Side-chain substitutions in a minibinder against an acidic PepSY-like surface

A surface crowded with carboxylates poses a particular problem for a binder. It offers many partners for lysine and arginine, but exposed ion pairs compete with water, and there is little nonpolar area to bury. The site considered here, on a PepSY-like domain-containing protein from Pontibacter sp. 172403-2, is of this kind. All structures are modelled, and each effect described comes from a computed assessment of the interface, not from an experiment.

Target sequence: MSVSFTSCQGEDVAPQDVPSVVTNTLMSAFPNATDLDWEKKNGSYEADFDIDTVDYEALLDASGKMLQVKHEITEVQLPETVKNTISQNYKDTRIDDAEMVEKGSDKYYQVELESSGPDQKLVFSADGVVQTDISYWD

Starting binder sequence: GKYSHLTPAEQRFVLKEEYKARRKEFLLRNGLPYSGAEAESPEVQAVRRAMHFLRKAKVREVRAQ

The predicted pose of the binder on its target:
């Protein structure tokens, strides 16, 4: 049992237990959100929802500040810079999953690469630079 | 059930991974591209939409336990 290193994975939270300022911020930003679920994560709140058929996630603090938002994208929607880095530096891989992450005014691209070895989960800047100091948001 | 020993967060994560695998298997079994520019075709995108809806329904089913 690896309890000593297990971080809190989040806990389902009923909509009525989410602070109203948090819910209000989310619904103002995403009025068409459907299939909304909430988790409490280390004093913050993570929403999982759909816009049309696109998976979205948002992380808000208890004061209602939007900390980061991501949604799934297709391979074609990745910046050419990111695709170029993958083709040059990660040969013999396939893009298995891609997401665009916004943190304030910054954009990052999360990519899961499939290969013959272990899958790789990478974070790229919009300029196609691998970010080693930013954790992959699962 | 199969998912009853998992937390709600773990259930969502596991189901996401399972349905990504089901989508890949379905596409490959039917000779359809799973990645790349060819996977942007209307046929492959329809499979992706179908798997998305099936996963969401499964999450609701599991949560109703």
């Amino acid at each position: 049992m690896s309890v000593s290193f297990t971080s809190c994975q989040g806990e389902d939270v009923a909509p009525q237990d989410v602070p109203s300022v948090v819910t209000n911020t989310l619904m103002s930003a995403f009025p068409n959100a459907t299939d909304l679920d909430w988790e409490k994560k280390n004093g913050s709140y993570e929403a999982d929802f759909d816009i049309d058929t696109v998976d979205y996630e948002a992380l808000l603090d208890a004061s209602g500040k939007m900390l980061q938002v991501k949604h799934e994208i297709t391979e074609v929607q990745l910046p050419e810079t990111v695709k170029n880095t993958i083709s040059q530096n990660y040969k013999d891989t396939r893009i298995d999953d891609a997401e665009m992450v916004e943190k304030g005014s910054d954009k990052y691209y999360q990519v899961e690469l499939e290969s013959s070895g272990p899958d790789q989960k990478l974070v790229f800047s919009a300029d196609g630079v691998v970010q080693t100091d930013i954790s992959y948001w699962d | 059930g199969k998912y009853s020993h998992l937390t709600p967060a773990e259930q969502r994560f596991v189901l996401k991974e399972e349905y990504k695998a089901r989508r890949k298997e379905f596409l490959l079994r039917n000779g359809l591209p799973y990645s790349g520019a060819e996977a942007e075709s209307p046929e492959v995108q329809a499979v992706r939409r179908a798997m998305h809806f099936l996963r969401k329904a499964k999450v609701r089913e599991v949560r109703a336990q």

The 65-residue binder has two helices joined by a long loop. The first helix pairs basic side chains with target Glu39, Asp97 and Glu114, among others. The loop lies against target Thr74 to Val76 and Arg94, and the second helix meets an acidic patch that includes target Asp35, Asp50 and Asp55. Each trial alters the incumbent, meaning the best design so far, and is compared with it. All substitutions are in the binder.

Trial 1 makes S35D in the loop, where Ser35 only grazes target Glu75, Arg94 and Ile95. Predicted affinity is essentially unchanged, and the starting design remains the incumbent. Asp35 of the binder stays just as peripheral and forms no salt bridge with target Arg94, so the added charge appears to go unused.

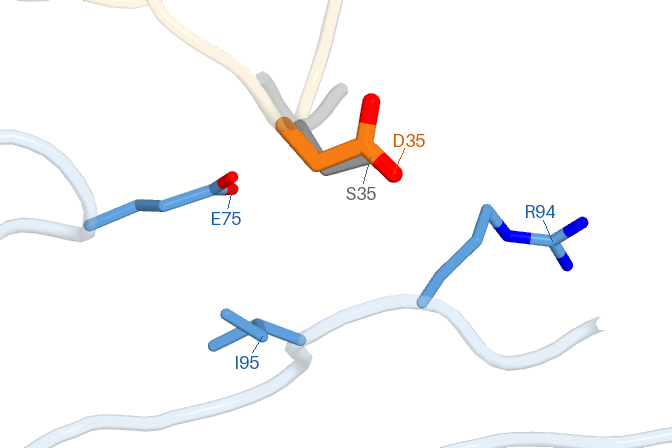
S35D is shown near target Glu75, Arg94 and Ile95, with the old side chain in gray, the new one in orange and target residues in blue. Only one of the repeated predictions is pictured each time, with dashes for its possible hydrogen bonds; the description keeps to bonds found in a majority of the models.

Trial 2 introduces F53N in the second helix, at a phenylalanine with no consistent target contact. The substitution is computed to be neutral and is not kept. Asn53 merely brushes target Thr53, suggesting that neither the ring nor the small amide contributes much here.

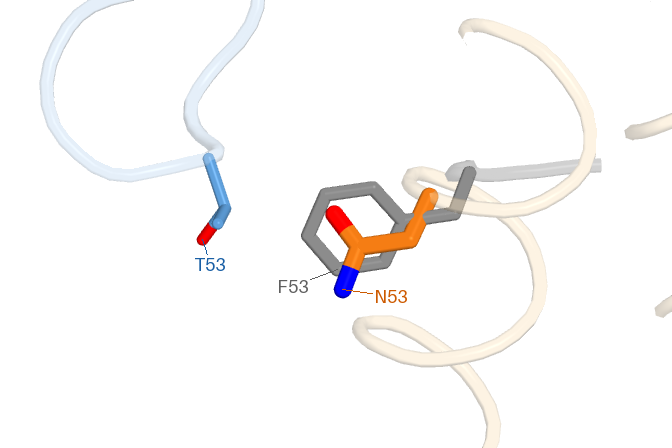
F53N is shown beside target Thr53.

Trial 3 tests H52R. Binder His52 hydrogen-bonds to target Asp50 and to the backbone of Thr53, while also resting against that threonine. The substitution is predicted to weaken binding and is dropped. The variant cannot be placed reliably on the target, so its contacts are unknown. A compact imidazole may fit these polar partners in a way that a long arginine cannot, despite the attraction of nearby acids.

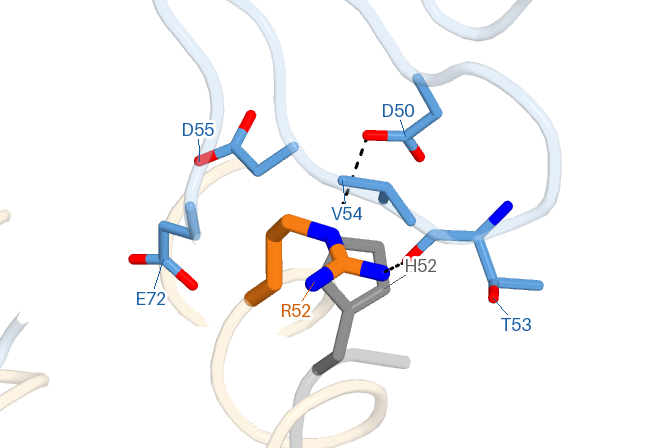
H52R is shown with target Asp50, Thr53, Val54, Asp55 and Glu72.

Trial 4 makes P8R near the start of the first helix, where Pro8 lies against target Asp12. Predicted affinity rises, and the variant becomes the incumbent. Arg8 preserves the packing, and both it and binder Ala9 now form hydrogen bonds involving the backbone with target Asp12. Proline has no amide hydrogen to donate, so freeing that group probably helps, as may the positive charge.

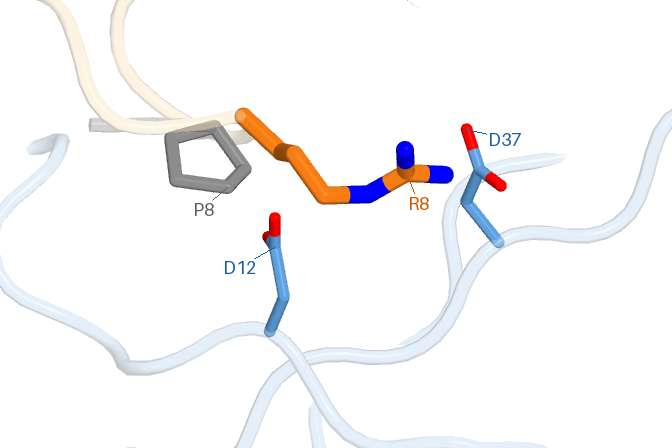
P8R is shown with target Asp12 and Asp37.

Trial 5 examines R49K in the second helix, where Arg49 makes only glancing contact with target Thr53. No appreciable change in binding is predicted, and arginine stays. Lys49 settles more closely against the threonine, but exchanging one long cation for another apparently matters little here.

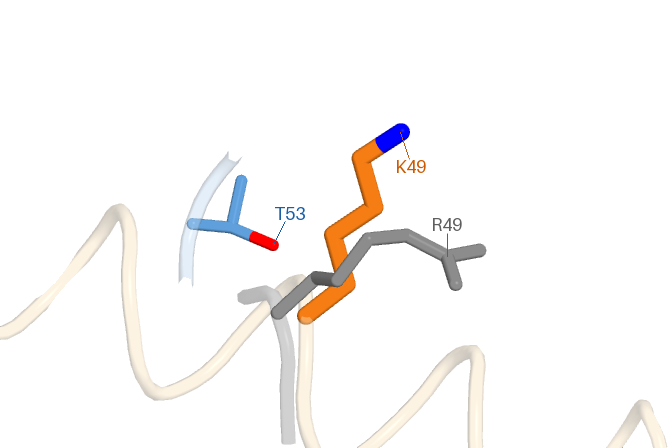
R49K is shown next to target Thr53.

Trial 6 introduces A9S at the alanine whose backbone hydrogen-bonds to target Asp12. Predicted affinity holds level, so the incumbent stands. Ser9 keeps that bond, adds hydrogen bonds to target Asp12 and Glu39, and packs against the latter. These exposed bonds may do little more than replace bonds to water.

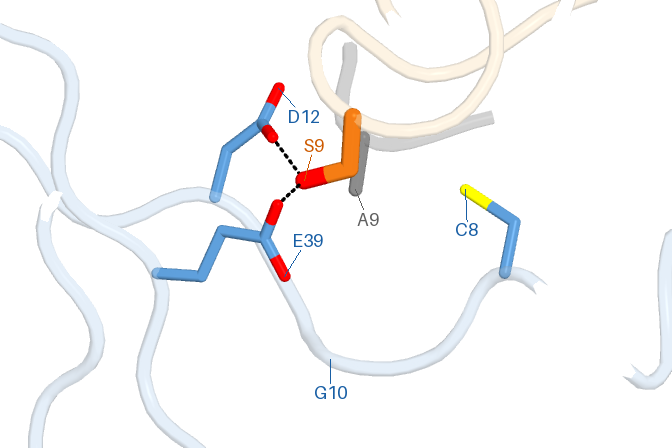
A9S is shown with target Cys8, Gly10, Asp12 and Glu39.

Trial 7 makes E10V in the first helix, where Glu10 rests on target Phe5. The computed effect is negligible, and the substitution is set aside. Val10 contacts the same ring, perhaps offering no more than the methylene groups of glutamate already do.

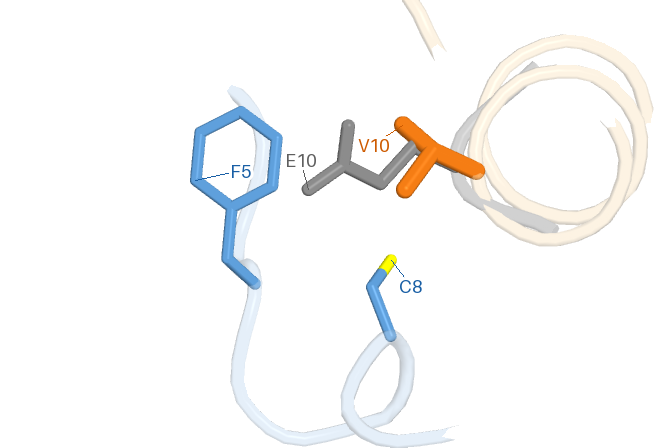
E10V is shown near target Phe5 and Cys8.

Trial 8 tests V14L one helical turn farther along, at a valine that also touches target Phe5. Binding is predicted to stay about the same, and valine is retained. Leu14 packs on the ring as well, so this contact seems insensitive to a modest increase in size.

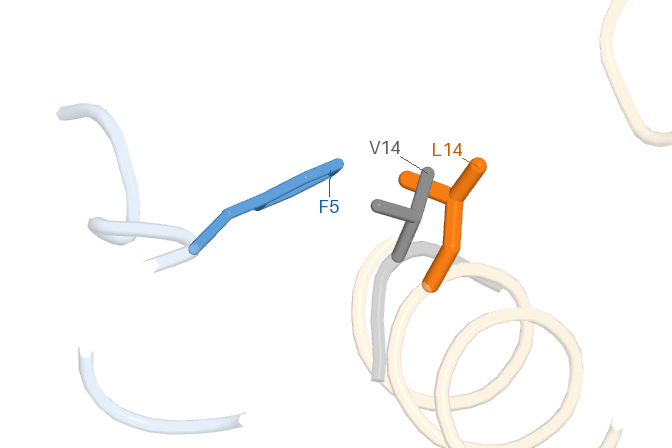
V14L is shown against target Phe5.

Trial 9 combines E40D/R49E. In the binder loop, Glu40 hydrogen-bonds to target Thr74 and packs against Thr74 and Val76, while Arg49 skims target Thr53. The pair is computed to be neutral and is not adopted. Asp40 reproduces the glutamate's contacts, Glu49 remains marginal, and binder Arg48 gains a salt bridge to target Glu72. Both positions appear tolerant of these changes, although opposing effects could cancel.

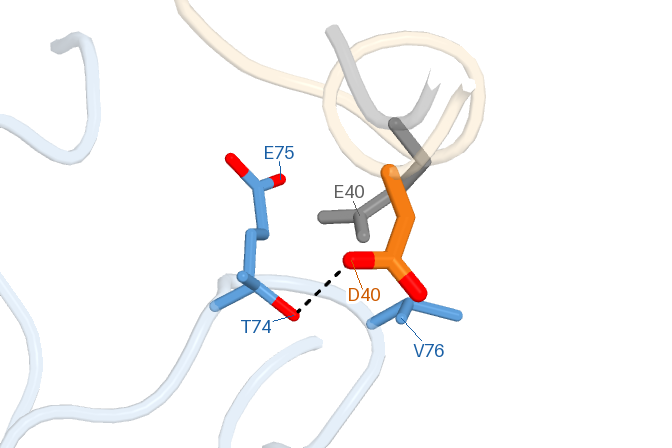
E40D is shown with target Thr74, Glu75 and Val76.

Trial 10 combines L28A/E40D. Leu28, in the first helix, has no persistent target contact, and Glu40 again starts against target Thr74 and Val76. Together the substitutions are predicted to boost binding, and both enter the incumbent. Ala28 stays clear of the target, and Asp40 keeps only the Val76 contact. Elsewhere, binder Lys20 gains packing and a salt bridge with target Asp96, while binder Arg12 trades salt bridges to Glu39 and Asp48 for a hydrogen bond to the target's Asp35 backbone. A small shift in seating may be responsible, but neither substitution is tested alone, so neither can take the credit.

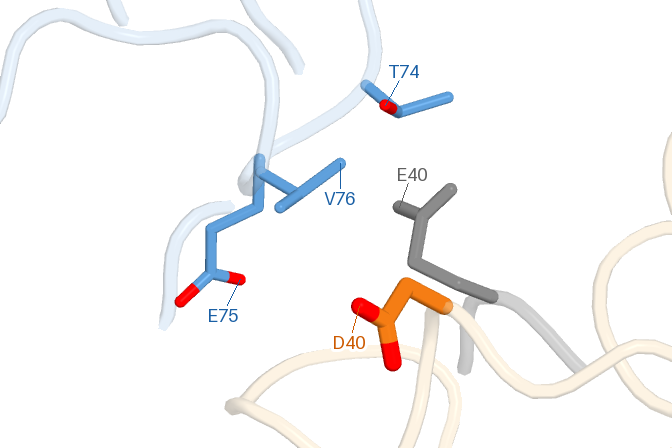
E40D is shown beside target Thr74, Glu75 and Val76.

Trial 11 repeats R49K on the new incumbent, whose Arg49 is still at the fringe of target Thr53. Predicted affinity hardly moves, and the substitution is again left out. Lys49 is equally marginal. Binder Arg12 returns to target Glu39 and Asp48, which suggests that it can switch partners at little cost.

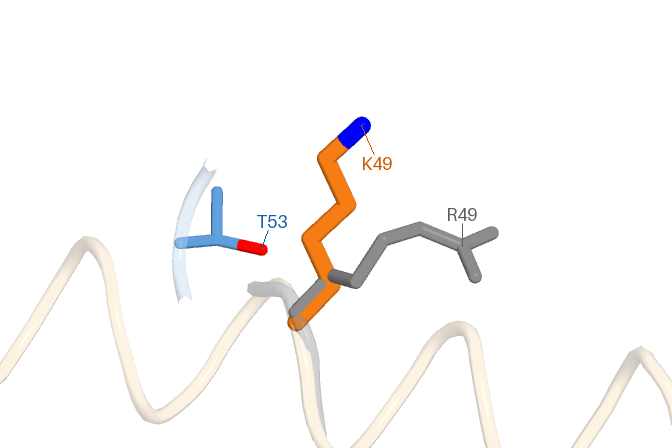
R49K is shown near target Thr53.

Trial 12 makes K24S in the first helix, where Lys24 forms salt bridges with target Asp96 and Glu114. This is computed to be unfavorable, and lysine is kept. Ser24 hydrogen-bonds to Glu114 but no longer engages Asp96, and binder Lys20 also loses its packing on that aspartate. A short, neutral hydroxyl is probably a poor replacement for a cation that reaches both acids.

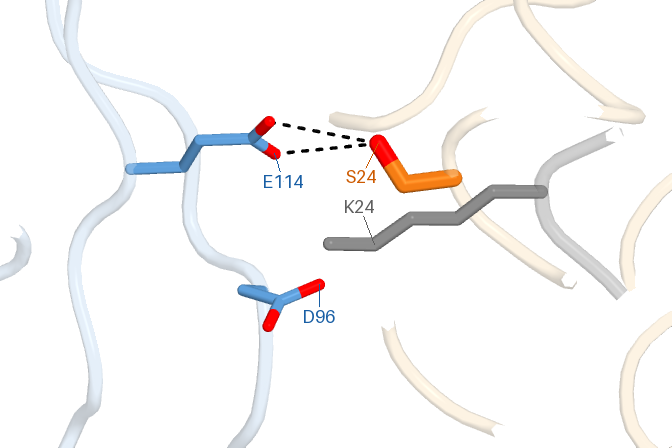
K24S is shown with target Asp96 and Glu114.

Trial 13 tests R55K in the second helix, at an arginine paired with target Asp55. Predicted affinity falls, leaving the incumbent in place. Lys55 still forms the salt bridge, so the local contacts do not readily explain the decline. The broader hydrogen-bonding geometry of a guanidinium may matter, as may distant losses such as the bridge from binder Lys20 to target Asp97.

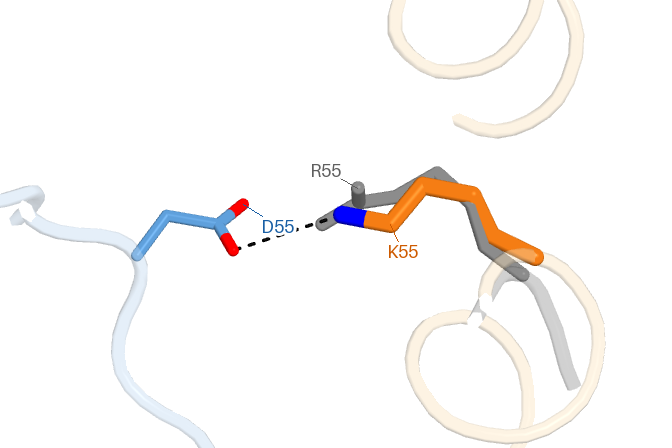
R55K is shown opposite target Asp55.

Trial 14 combines G36A/Q45V. The backbone of loop residue Gly36 hydrogen-bonds to target Glu75, whereas Gln45 in the second helix has no regular target partner. The pair is predicted to diminish binding sharply and is rejected. Ala36 loses the hydrogen bond and scarcely reaches Glu75, Val45 makes no lasting contact, and binder Lys20 disengages from target Asp96. An added methyl group could disturb a loop that depends on glycine, although this trial cannot exclude an effect of Q45V.

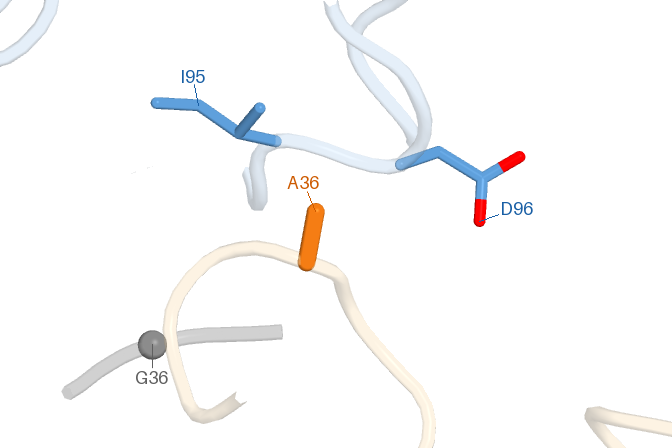
G36A is shown near target Ile95 and Asp96, with the old binder laid onto the new pose.

Trial 15 introduces R48T in the second helix. Arg48 forms a salt bridge with target Glu72 and lies against Thr74. Little change in binding is predicted, and the incumbent is unaltered. Thr48 has no stable target contact, and binder His52 loses its hydrogen bond to target Asp50, while binder Lys16 takes over target Asp97 from Lys20. The Glu72 bridge seems dispensable, or its loss is offset by these rearrangements.

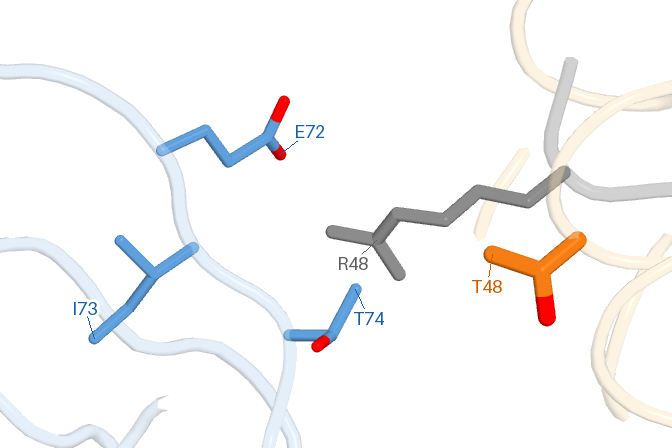
R48T is shown with target Glu72, Ile73 and Thr74.

Trial 16 makes F53I, at the phenylalanine that still lacks a consistent target contact. The substitution is computed to be favorable and is carried forward. Ile53 packs against target Thr53, which phenylalanine does not steadily reach and asparagine only brushes. A branched aliphatic side chain probably suits the threonine's small nonpolar face. Nearby, binder Lys56 loses its salt bridge to target Asp50.

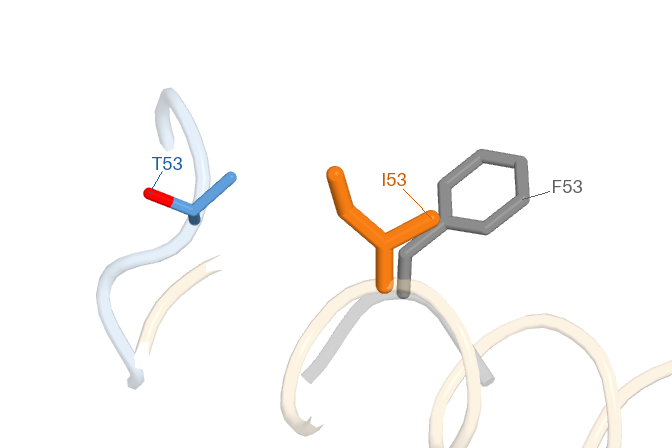
F53I is shown beside target Thr53.

Trial 17 tests K56Y in the second helix, where Lys56 now rests on target Asp50 and forms a salt bridge with Asp55. The substitution is predicted to strengthen binding and joins the incumbent. Tyr56 packs against target Asp35 and Asp50 and hydrogen-bonds to Asp55, while binder Tyr34 gains a hydrogen bond to the target's Asp96 backbone. The ring likely covers more surface while its hydroxyl preserves a polar link, and binder Arg55 still supplies a countercharge for Asp55.

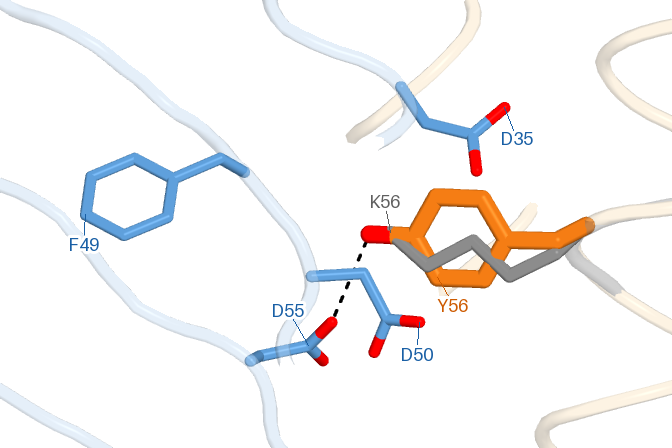
K56Y is shown with target Asp35, Phe49, Asp50 and Asp55.

Trial 18 makes G36E alone, at the glycine whose backbone bonds to target Glu75. Predicted affinity falls steeply, and glycine is retained. Glu36 instead forms a backbone-to-backbone hydrogen bond with target Ile95, and binder Lys20 and Tyr34 lose their packing on target Asp96. Charge repulsion may contribute, but the alanine variant also loses the Glu75 bond, suggesting that a side chain here displaces the loop.

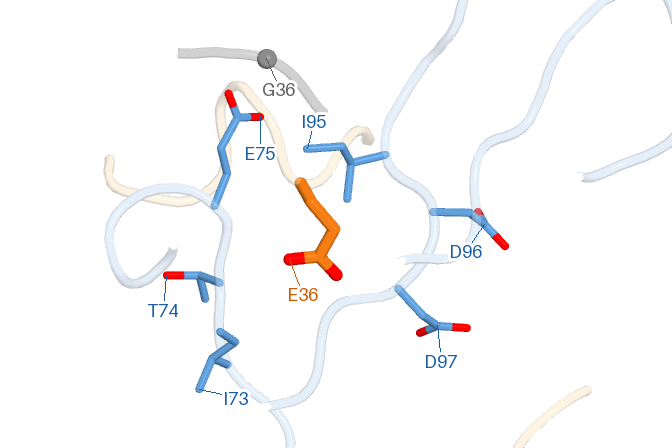
G36E is shown among target Thr74, Glu75, Ile95, Asp96 and Asp97, with the old binder laid onto the new pose.

Trial 19 introduces D40R in the loop, where Asp40 lies against target Val76. This is computed to be strongly unfavorable and is discarded. No dependable bound arrangement emerges, so the cause is uncertain. Since both glutamate and aspartate are accommodated, arginine's bulk or reversed charge may be at fault, possibly through repulsion from target Lys83.

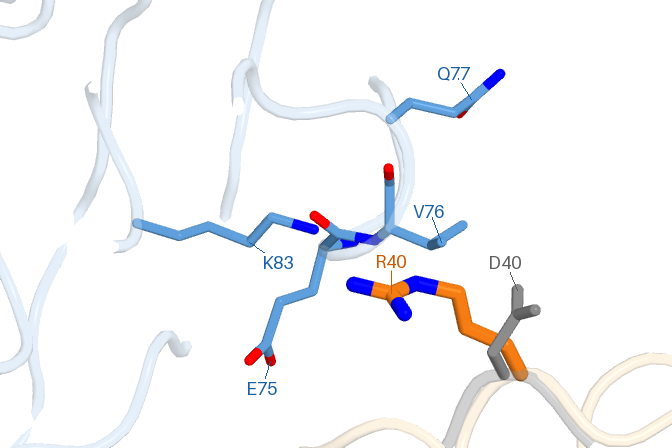
D40R is shown with target Glu75, Val76, Gln77 and Lys83, with the variant laid onto the earlier design's pose.

The best design overall carries P8R/L28A/E40D/F53I/K56Y. Its interface is modelled with confidence, and its predicted binding is far stronger than that of the starting design.

Final binder sequence: GKYSHLTRAEQRFVLKEEYKARRKEFLARNGLPYSGAEADSPEVQAVRRAMHILRYAKVREVRAQ

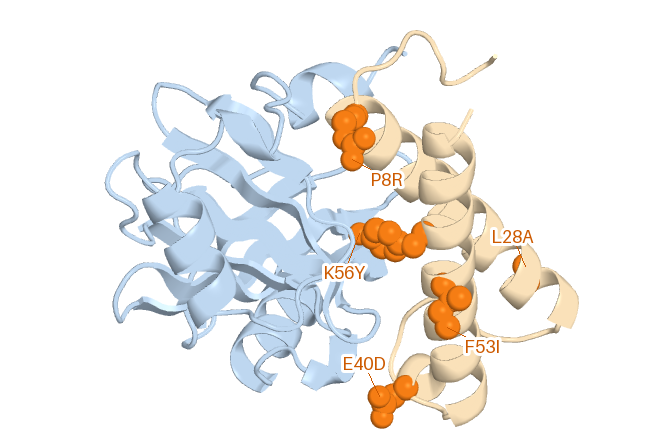
The final complex is shown with the target in pale blue, the binder in pale orange and the side chains that differ from the start as orange spheres.

For this target, the predictions favor long basic side chains where they reach carboxylates directly: binder Lys24 between target Asp96 and Glu114, and Arg55, in preference to lysine, at target Asp55. They also favor Arg8 over proline beside target Asp12. Binder Arg12, Lys16, Lys20, Arg60 and Arg63 form further salt bridges in the model, though none is tested by substitution.

Around target Asp50, Thr53 and Asp55, the predictions reward close fit as well as charge, with histidine at binder position 52, isoleucine at 53 and tyrosine at 56. In the loop, they favor glycine at 36 and an acidic residue at 40, the latter as aspartate accompanied by Ala28. Binder positions 9, 10, 14, 35, 48 and 49 appear indifferent to the substitutions tried. The changes to avoid, on this computed evidence, are a side chain at 36, a short neutral residue at 24, lysine at 55, and arginine at 40 or 52, however acidic the surrounding surface looks.